Nanobody variants against bacterial uracil-DNA glycosylase

The target was bacterial uracil-DNA glycosylase: MQIITDWNEELANEFKQPYFQQLIQAVQHAYEKETVFPAKQDLFRAFNETPFNQTKVVIIGQDPYHGVNQANGLSFSVAKGQTIPPSLRNIFKELSDDMQISEPKHGDLTGWANQGVLLLNSVLTVRDGEAFSHQNLGWEQFTDHVIEKISKQKENVVFILWGKHALKKGQTINPFKHLVIHSAHPSPLSAYRGFFGSKPFSKTNQYLIEKGKNPIDWRIS

The starting nanobody, numbered sequentially rather than by an antibody scheme, was: DVQLVESGGGLVQPGGSLRLSCAASGFTFSDYSLGWFRQAPGKEREFIGAIRSTNGIKFYAVSVKGRFTISRDNSKNTLYLQMNSLRPEDTAVYYCAALRILPLYGVNEKYWGQGTLVTVSS

Folding the sequences together gives this model.
Amino acid sequence: MQIITDWNEELANEFKQPYFQQLIQAVQHAYEKETVFPAKQDLFRAFNETPFNQTKVVIIGQDPYHGVNQANGLSFSVAKGQTIPPSLRNIFKELSDDMQISEPKHGDLTGWANQGVLLLNSVLTVRDGEAFSHQNLGWEQFTDHVIEKISKQKENVVFILWGKHALKKGQTINPFKHLVIHSAHPSPLSAYRGFFGSKPFSKTNQYLIEKGKNPIDWRIS
Amino acid sequence: DVQLVESGGGLVQPGGSLRLSCAASGFTFSDYSLGWFRQAPGKEREFIGAIRSTNGIKFYAVSVKGRFTISRDNSKNTLYLQMNSLRPEDTAVYYCAALRILPLYGVNEKYWGQGTLVTVSS
Repeated sequence: MQIITDWNEELANEFKQPYFQQLIQAVQHAYEKETVFPAKQDLFRAFNETPFNQTKVVIIGQDPYHGVNQANGLSFSVAKGQTIPPSLRNIFKELSDDMQISEPKHGDLTGWANQGVLLLNSVLTVRDGEAFSHQNLGWEQFTDHVIEKISKQKENVVFILWGKHALKKGQTINPFKHLVIHSAHPSPLSAYRGFFGSKPFSKTNQYLIEKGKNPIDWRIS
Repeated sequence: DVQLVESGGGLVQPGGSLRLSCAASGFTFSDYSLGWFRQAPGKEREFIGAIRSTNGIKFYAVSVKGRFTISRDNSKNTLYLQMNSLRPEDTAVYYCAALRILPLYGVNEKYWGQGTLVTVSS
């Protein structure tokens, strides 16, 4: 339950804030009294897999999957061997169409994270079986600060914002310093209303190349 | 048919002030986030400040924070940059830009003005 990358230095002042201390106490209590996802060691996995200095793409999720063995600390990602959830299946359909690659066989997105894709949920914990159950603990204030830090201190980052919640979350992103890609959410309820055909993966790589950065290898092996 | 026309540039002494304007036509002004950039001789184009369409949030580069103020007047289709406490390093051609993020397909529309020269020299 610890950040071990340069995010620790970048977020040091936020860790001192009273709301954050209260947030962490509430989360620690929830892990002790309830079944909470992701597993405690994966709580800050997005920050540990994708250091601040290596972050070049941000994909914003809502909260973790609330089923046993699903959430692995990265937005939209599931552990190998788990059924690929409906939204992630639609993400993989668009990936296949957009990049002309085979659909991935598993849903573990660690390979994206290790290439500088920050897979960040807005809320980092959830009670078993209860979507959004931890949304009022203060996680959104913390993750708002994370997004603001990236927007202010980095340049030429790609923010992928799927759906109205992610668009609202990205309200403080500077759209002239960064690439903002917004579309409908990949949920089956919305994907046919503008997620399919949005081509976020090729647009991301085109931008990264134009800015002199290595593109993301989006394949899942 | 889209036009962004900057004006208000000129020669000013260090410590002085200028107000730049950017008149826009050919698009629905209120739908666009608006920004200012500058380019000094031999250097790359630098972000200065912006104002978002949806919520009016303002952004400033660290180099101008506290000295420059961005604003927009949707009734006049005009973007402004108030520049105070000018320094020789602020000498550049200043460009306005307009950007719309299309919510259904993620397609961005971006337009540039032709620029106005600001020279800060004693």

All structures and effects on binding were computed from a model's assessment of the interface, and none was measured.

The model predicted that aspartate in place of Val107, in the binder's CDR3, greatly strengthened the interface. Valine had made no steady contact, whereas aspartate formed a salt bridge with target Lys203. Pairing opposite charges probably explained the gain, and this variant became the running best.

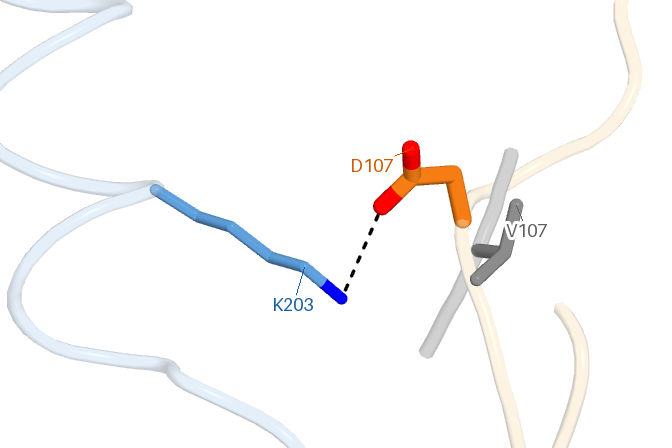
Aspartate (orange) in place of Val107 (gray), with target Lys203 (blue). In every panel, a dashed line is a polar contact in that particular model; only those that persist from model to model count as bonds in the text.

With serine in place of Tyr105 in CDR3, predicted binding was stronger than that of the running best. Tyrosine had lacked a steady partner, while the serine backbone hydrogen-bonded to target Lys203, perhaps because a smaller side chain let the loop settle closer. Binder Ile57 lost its packing against target Gln171. The substitution was kept.

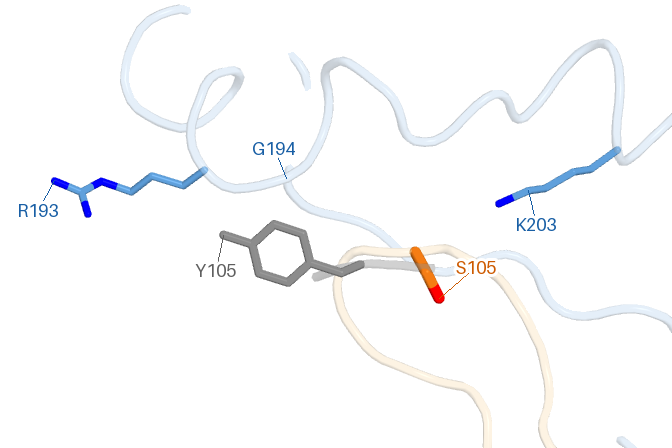
Serine in place of Tyr105, with target Arg193, Gly194 and Lys203.

Introducing glycine in place of Asn55 in CDR2 left predicted binding about the same. The asparagine's hydrogen bond to the backbone of target Gln171 disappeared, and binder Ile57 shifted its packing from target Thr172 to Gln171. These changes may have balanced out, and the running best was unchanged.

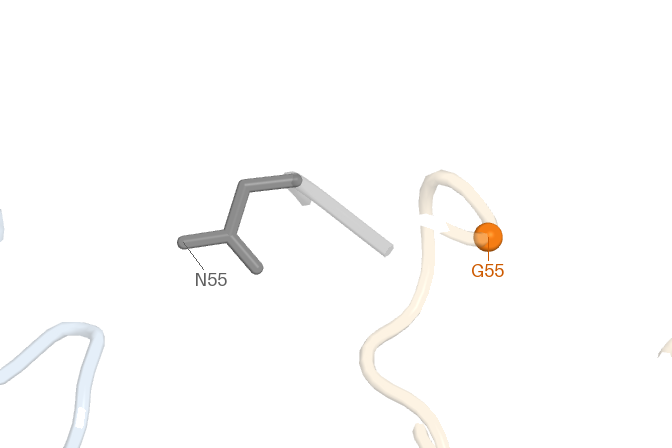
Glycine in place of Asn55, with the old binder laid onto the new pose.

Glutamate in place of Gly35 in CDR1 sharply lowered predicted affinity. Glycine had just grazed target Phe176, and the model could not place the variant with confidence. A long, charged side chain may have been hard to fit beside that aromatic ring. Gly35 stayed.

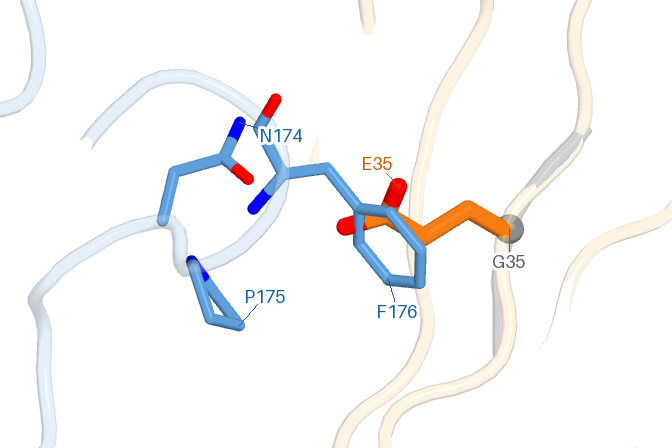
Glutamate in place of Gly35, laid onto the earlier design's pose, with target Asn174, Pro175 and Phe176.

The modelled affinity of the variant with glycine in place of Ser33, in CDR1, sank below the running best. Serine had lightly touched target Pro175 and Phe176, but glycine brushed only Phe176. Binder Ile57 and Lys110 also lost their packing against target Thr172 and Phe176, respectively, suggesting that a side chain here helped steady the wider interface. Serine was retained.

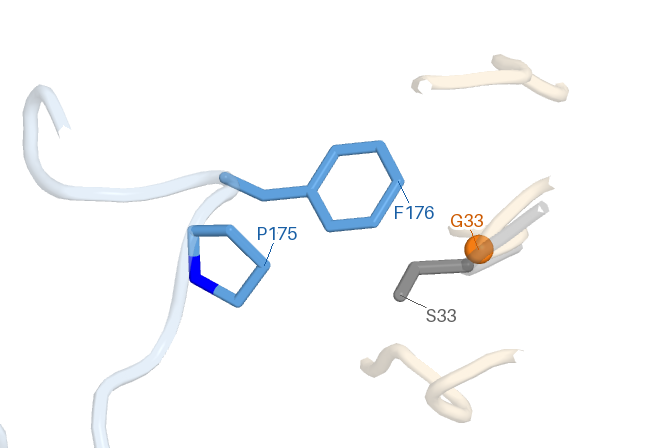
Glycine in place of Ser33, with target Pro175 and Phe176.

Glycine in place of Leu104 in CDR3 appeared beneficial to predicted binding. Leucine had only skimmed target His182, Arg193 and Gly194, whereas the glycine backbone hydrogen-bonded to target Lys203 and to the backbone of His182. Glycine's flexibility plausibly allowed this closer approach. Binder Arg52 lost its bond to the backbone of target Gln171, and binder Asp107 lost its salt bridge, but the variant became the running best.

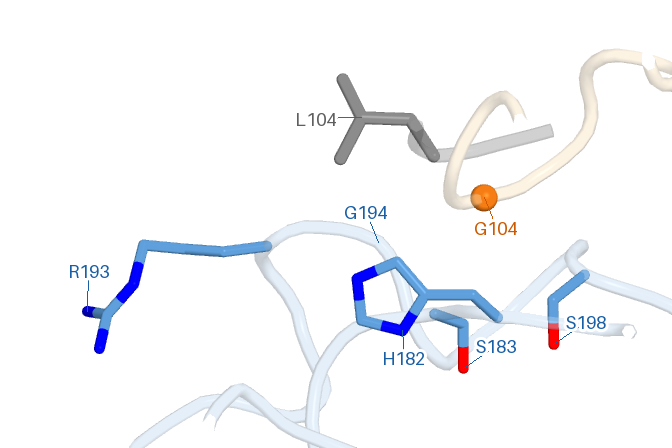
Glycine in place of Leu104, with target His182, Ser183, Arg193, Gly194 and Ser198.

According to the model, serine in place of Phe59 in CDR2 greatly weakened the interface. The ring had rested against target Thr172, Ile173 and Asn174, while serine offered a hydrogen bond to Asn174. Neither that bond nor new packing between binder Ile101 and target His182 seemed to replace the ring's broad surface, and Phe59 stayed.

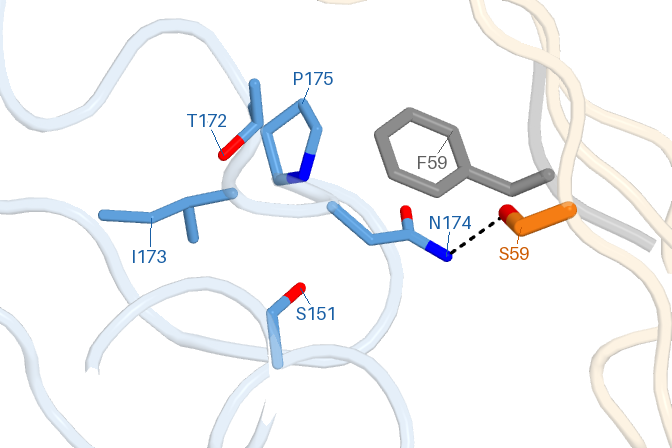
Serine in place of Phe59, with target Ser151 and Thr172 through Pro175.

For the variant with threonine in place of Phe59, computed binding was far weaker than that of the running best. Threonine scarcely reached target Asn174, although binder Arg52 regained its bond to the backbone of target Gln171. Like serine, it was probably too small to cover this target loop, and it was dropped.

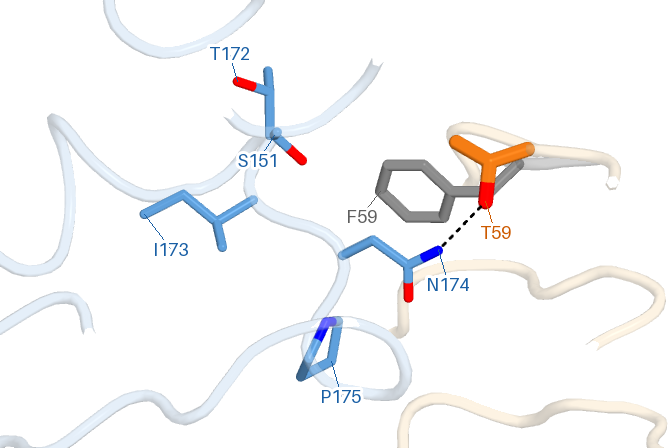
Threonine in place of Phe59, with target Ser151 and Thr172 through Pro175.

Introducing proline in place of Leu99 in CDR3 lowered predicted binding severely. Leucine had packed against target Pro175 and Phe176, and the variant had no reliable modelled position on the target. Losing a well-fitted hydrophobic side chain was a likely cause, possibly compounded by proline's rigid backbone. Leucine was retained.

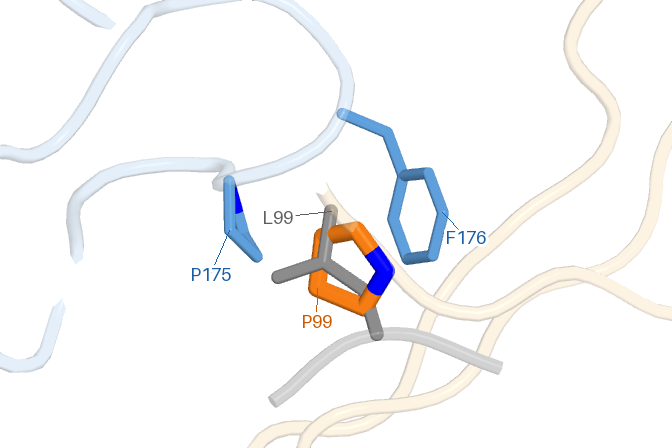
Proline in place of Leu99, with target Pro175 and Phe176.

Leucine in place of Lys110 in CDR3 kept predicted affinity roughly unchanged. Lysine had lain against target Phe176, presumably through its hydrocarbon stem, while leucine touched the ring only lightly. Extra hydrophobicity seemed to offer nothing here, and the substitution was not adopted.

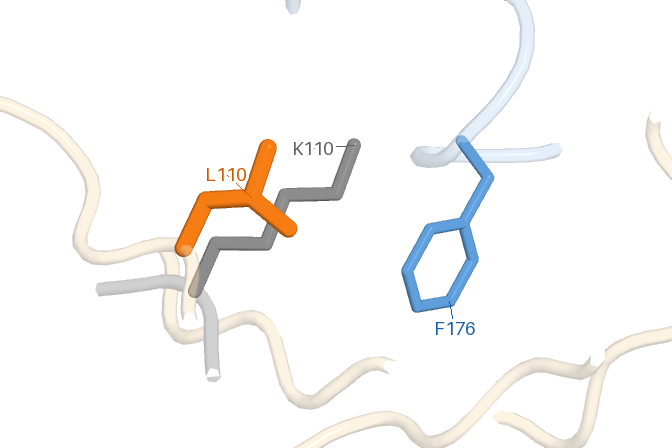
Leucine in place of Lys110, with target Phe176.

With lysine in place of Asp107 in CDR3, expected affinity fell far below the running best. Aspartate by then made only slight contact with target Lys203, and the new lysine had no steady partner. Binder Arg52 regained its bond to the backbone of target Gln171. These contacts hardly explained so large a loss, but longer-range attraction to target Lys203 may have turned into repulsion. Asp107 stayed.

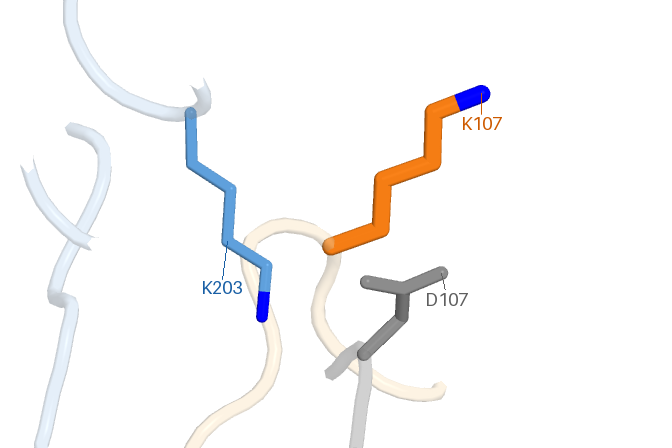
Lysine in place of Asp107, with target Lys203.

Aspartate in place of Ser33 appeared inconsequential for predicted binding. It turned light contact with target Pro175 and Phe176 into packing, and binder Arg52 and Asn55 gained hydrogen bonds to target Gln171. The cost of putting a charge against nonpolar rings may have offset these additions. The running best stood.

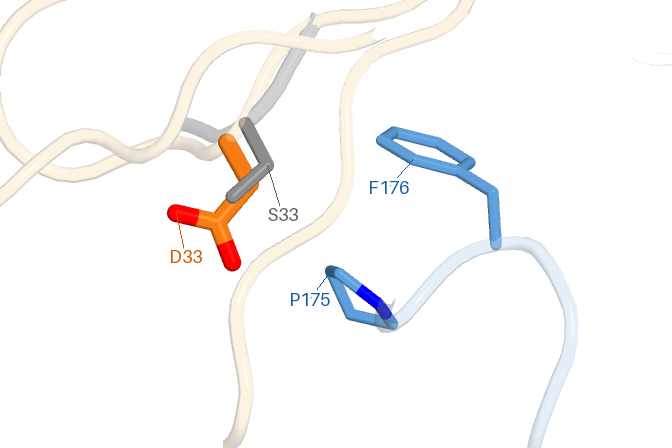
Aspartate in place of Ser33, with target Pro175 and Phe176.

The model indicated that tyrosine in place of Leu99 weakened the interface greatly. Where leucine had fitted against target Pro175 and Phe176, tyrosine gave no dependable arrangement of the complex. Together with the proline result, this suggested a site sensitive to side-chain size and shape, and Leu99 remained.

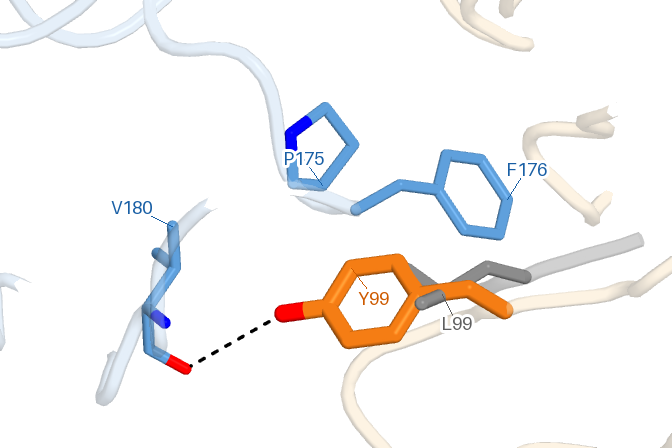
Tyrosine in place of Leu99, with target Pro175, Phe176 and Val180.

Glycine in place of Asn55, assessed on the binder that now carried Gly104, gave stronger predicted binding than the running best. Here asparagine had only brushed target Gln171. Glycine made no steady contact, but binder Arg52 recovered its bond to that residue's backbone. Unlike before, Asn55 had no hydrogen bond to lose, which may explain the different outcome. The substitution was carried forward.

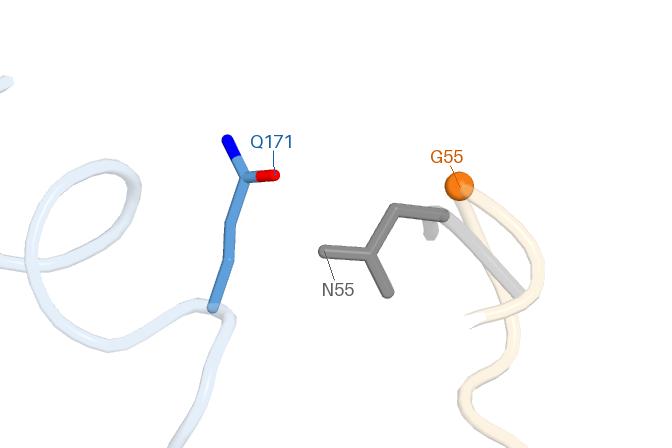
Glycine in place of Asn55, with target Gln171.

Introducing asparagine in place of Ser33 left computed binding about level. It packed against target Pro175, where serine had grazed both Pro175 and Phe176, but binder Arg52 lost its bonds to the backbones of target Gly170 and Gln171. The trade seemed roughly even, and serine stayed.

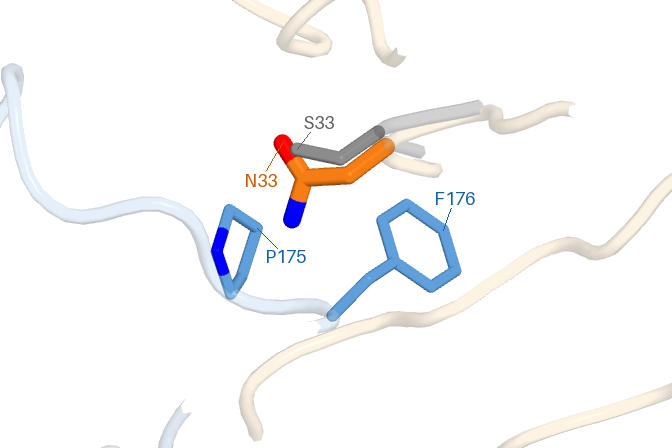
Asparagine in place of Ser33, with target Pro175 and Phe176.

Glutamate in place of Ile57 in CDR2 lowered predicted affinity. Isoleucine had packed against target Gln171 and Thr172, whereas glutamate kept only the Thr172 contact and lay near target Glu148. Binder Arg52 also lost its bond to the backbone of target Gln171. Repulsion between the acids and the lost contacts probably both contributed, and Ile57 was retained.

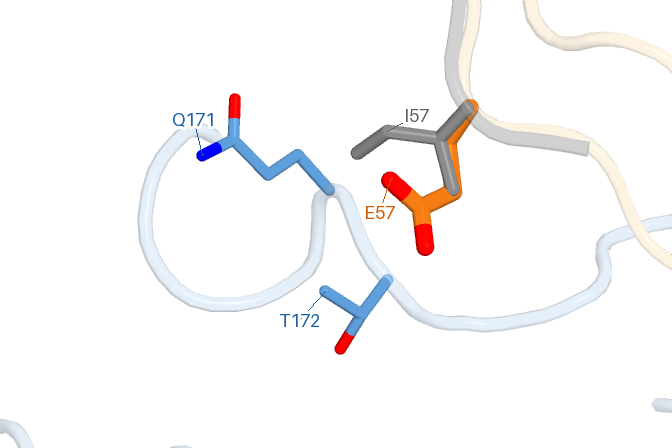
Glutamate in place of Ile57, with target Gln171 and Thr172.

The modelled affinity of the variant with phenylalanine in place of Lys110 dropped below the running best. Both side chains packed against target Phe176, but binder Ile57 lost its packing with target Thr172, and binder Ser105 lost its backbone bond to target Lys203. The rigid ring may have shifted the binder in a way that leucine had not. Lysine stayed.

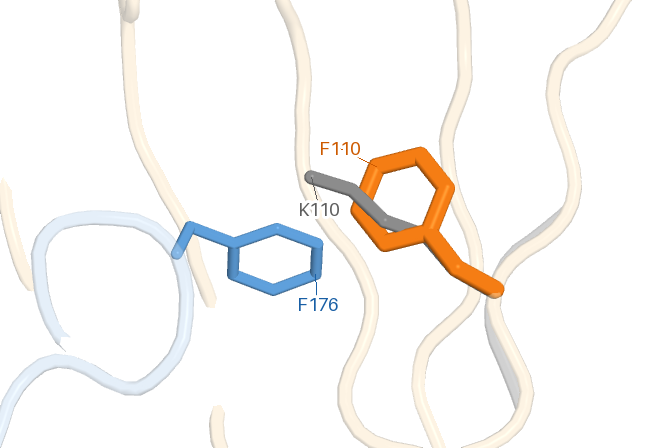
Phenylalanine in place of Lys110, with target Phe176.

The overall best design carried glycine in place of Asn55, glycine in place of Leu104, serine in place of Tyr105 and aspartate in place of Val107. Its predicted binding was far better than that of the start, and its interface was modelled with confidence.

Its sequence was: DVQLVESGGGLVQPGGSLRLSCAASGFTFSDYSLGWFRQAPGKEREFIGAIRSTGGIKFYAVSVKGRFTISRDNSKNTLYLQMNSLRPEDTAVYYCAALRILPGSGDNEKYWGQGTLVTVSS

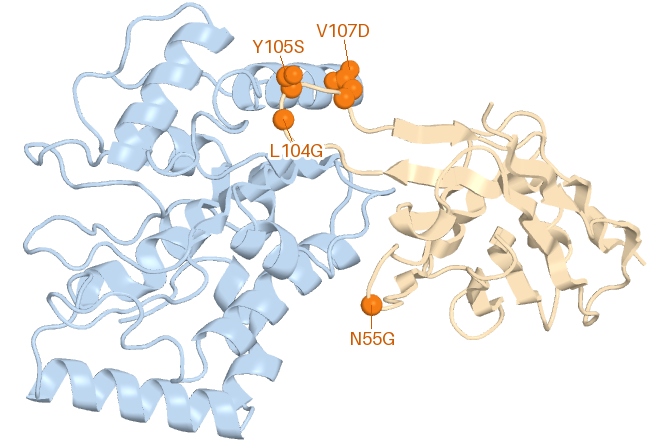
The final complex, with the target pale blue, the binder pale orange and the side chains that differ from the start as orange spheres.

The predictions favored a binder that surrounded target Phe176 with nonpolar side chains, supplied by Phe37, Phe47, Ala50, Ala97 and Leu99, with Lys110 alongside. Binder position 99 preferred leucine to proline or tyrosine, and position 35 preferred glycine to glutamate. Position 33 accepted serine, aspartate or asparagine but suffered with glycine, while position 110 accepted lysine or leucine but suffered with phenylalanine.

Along the target loop from Gly170 to Asn174, the model favored a broad aromatic side chain at binder position 59 over small polar ones, and isoleucine at 57 over an acid near target Glu148. Binder Arg52 hydrogen-bonded to this loop's backbone, and glycine at 55 helped once Gly104 was present.

Near target His182 and Lys203, the predictions favored small residues at binder positions 104 and 105, where the backbone made the hydrogen bonds. Position 107 did best with a negative charge, and a positive charge there was among the substitutions most clearly to be avoided.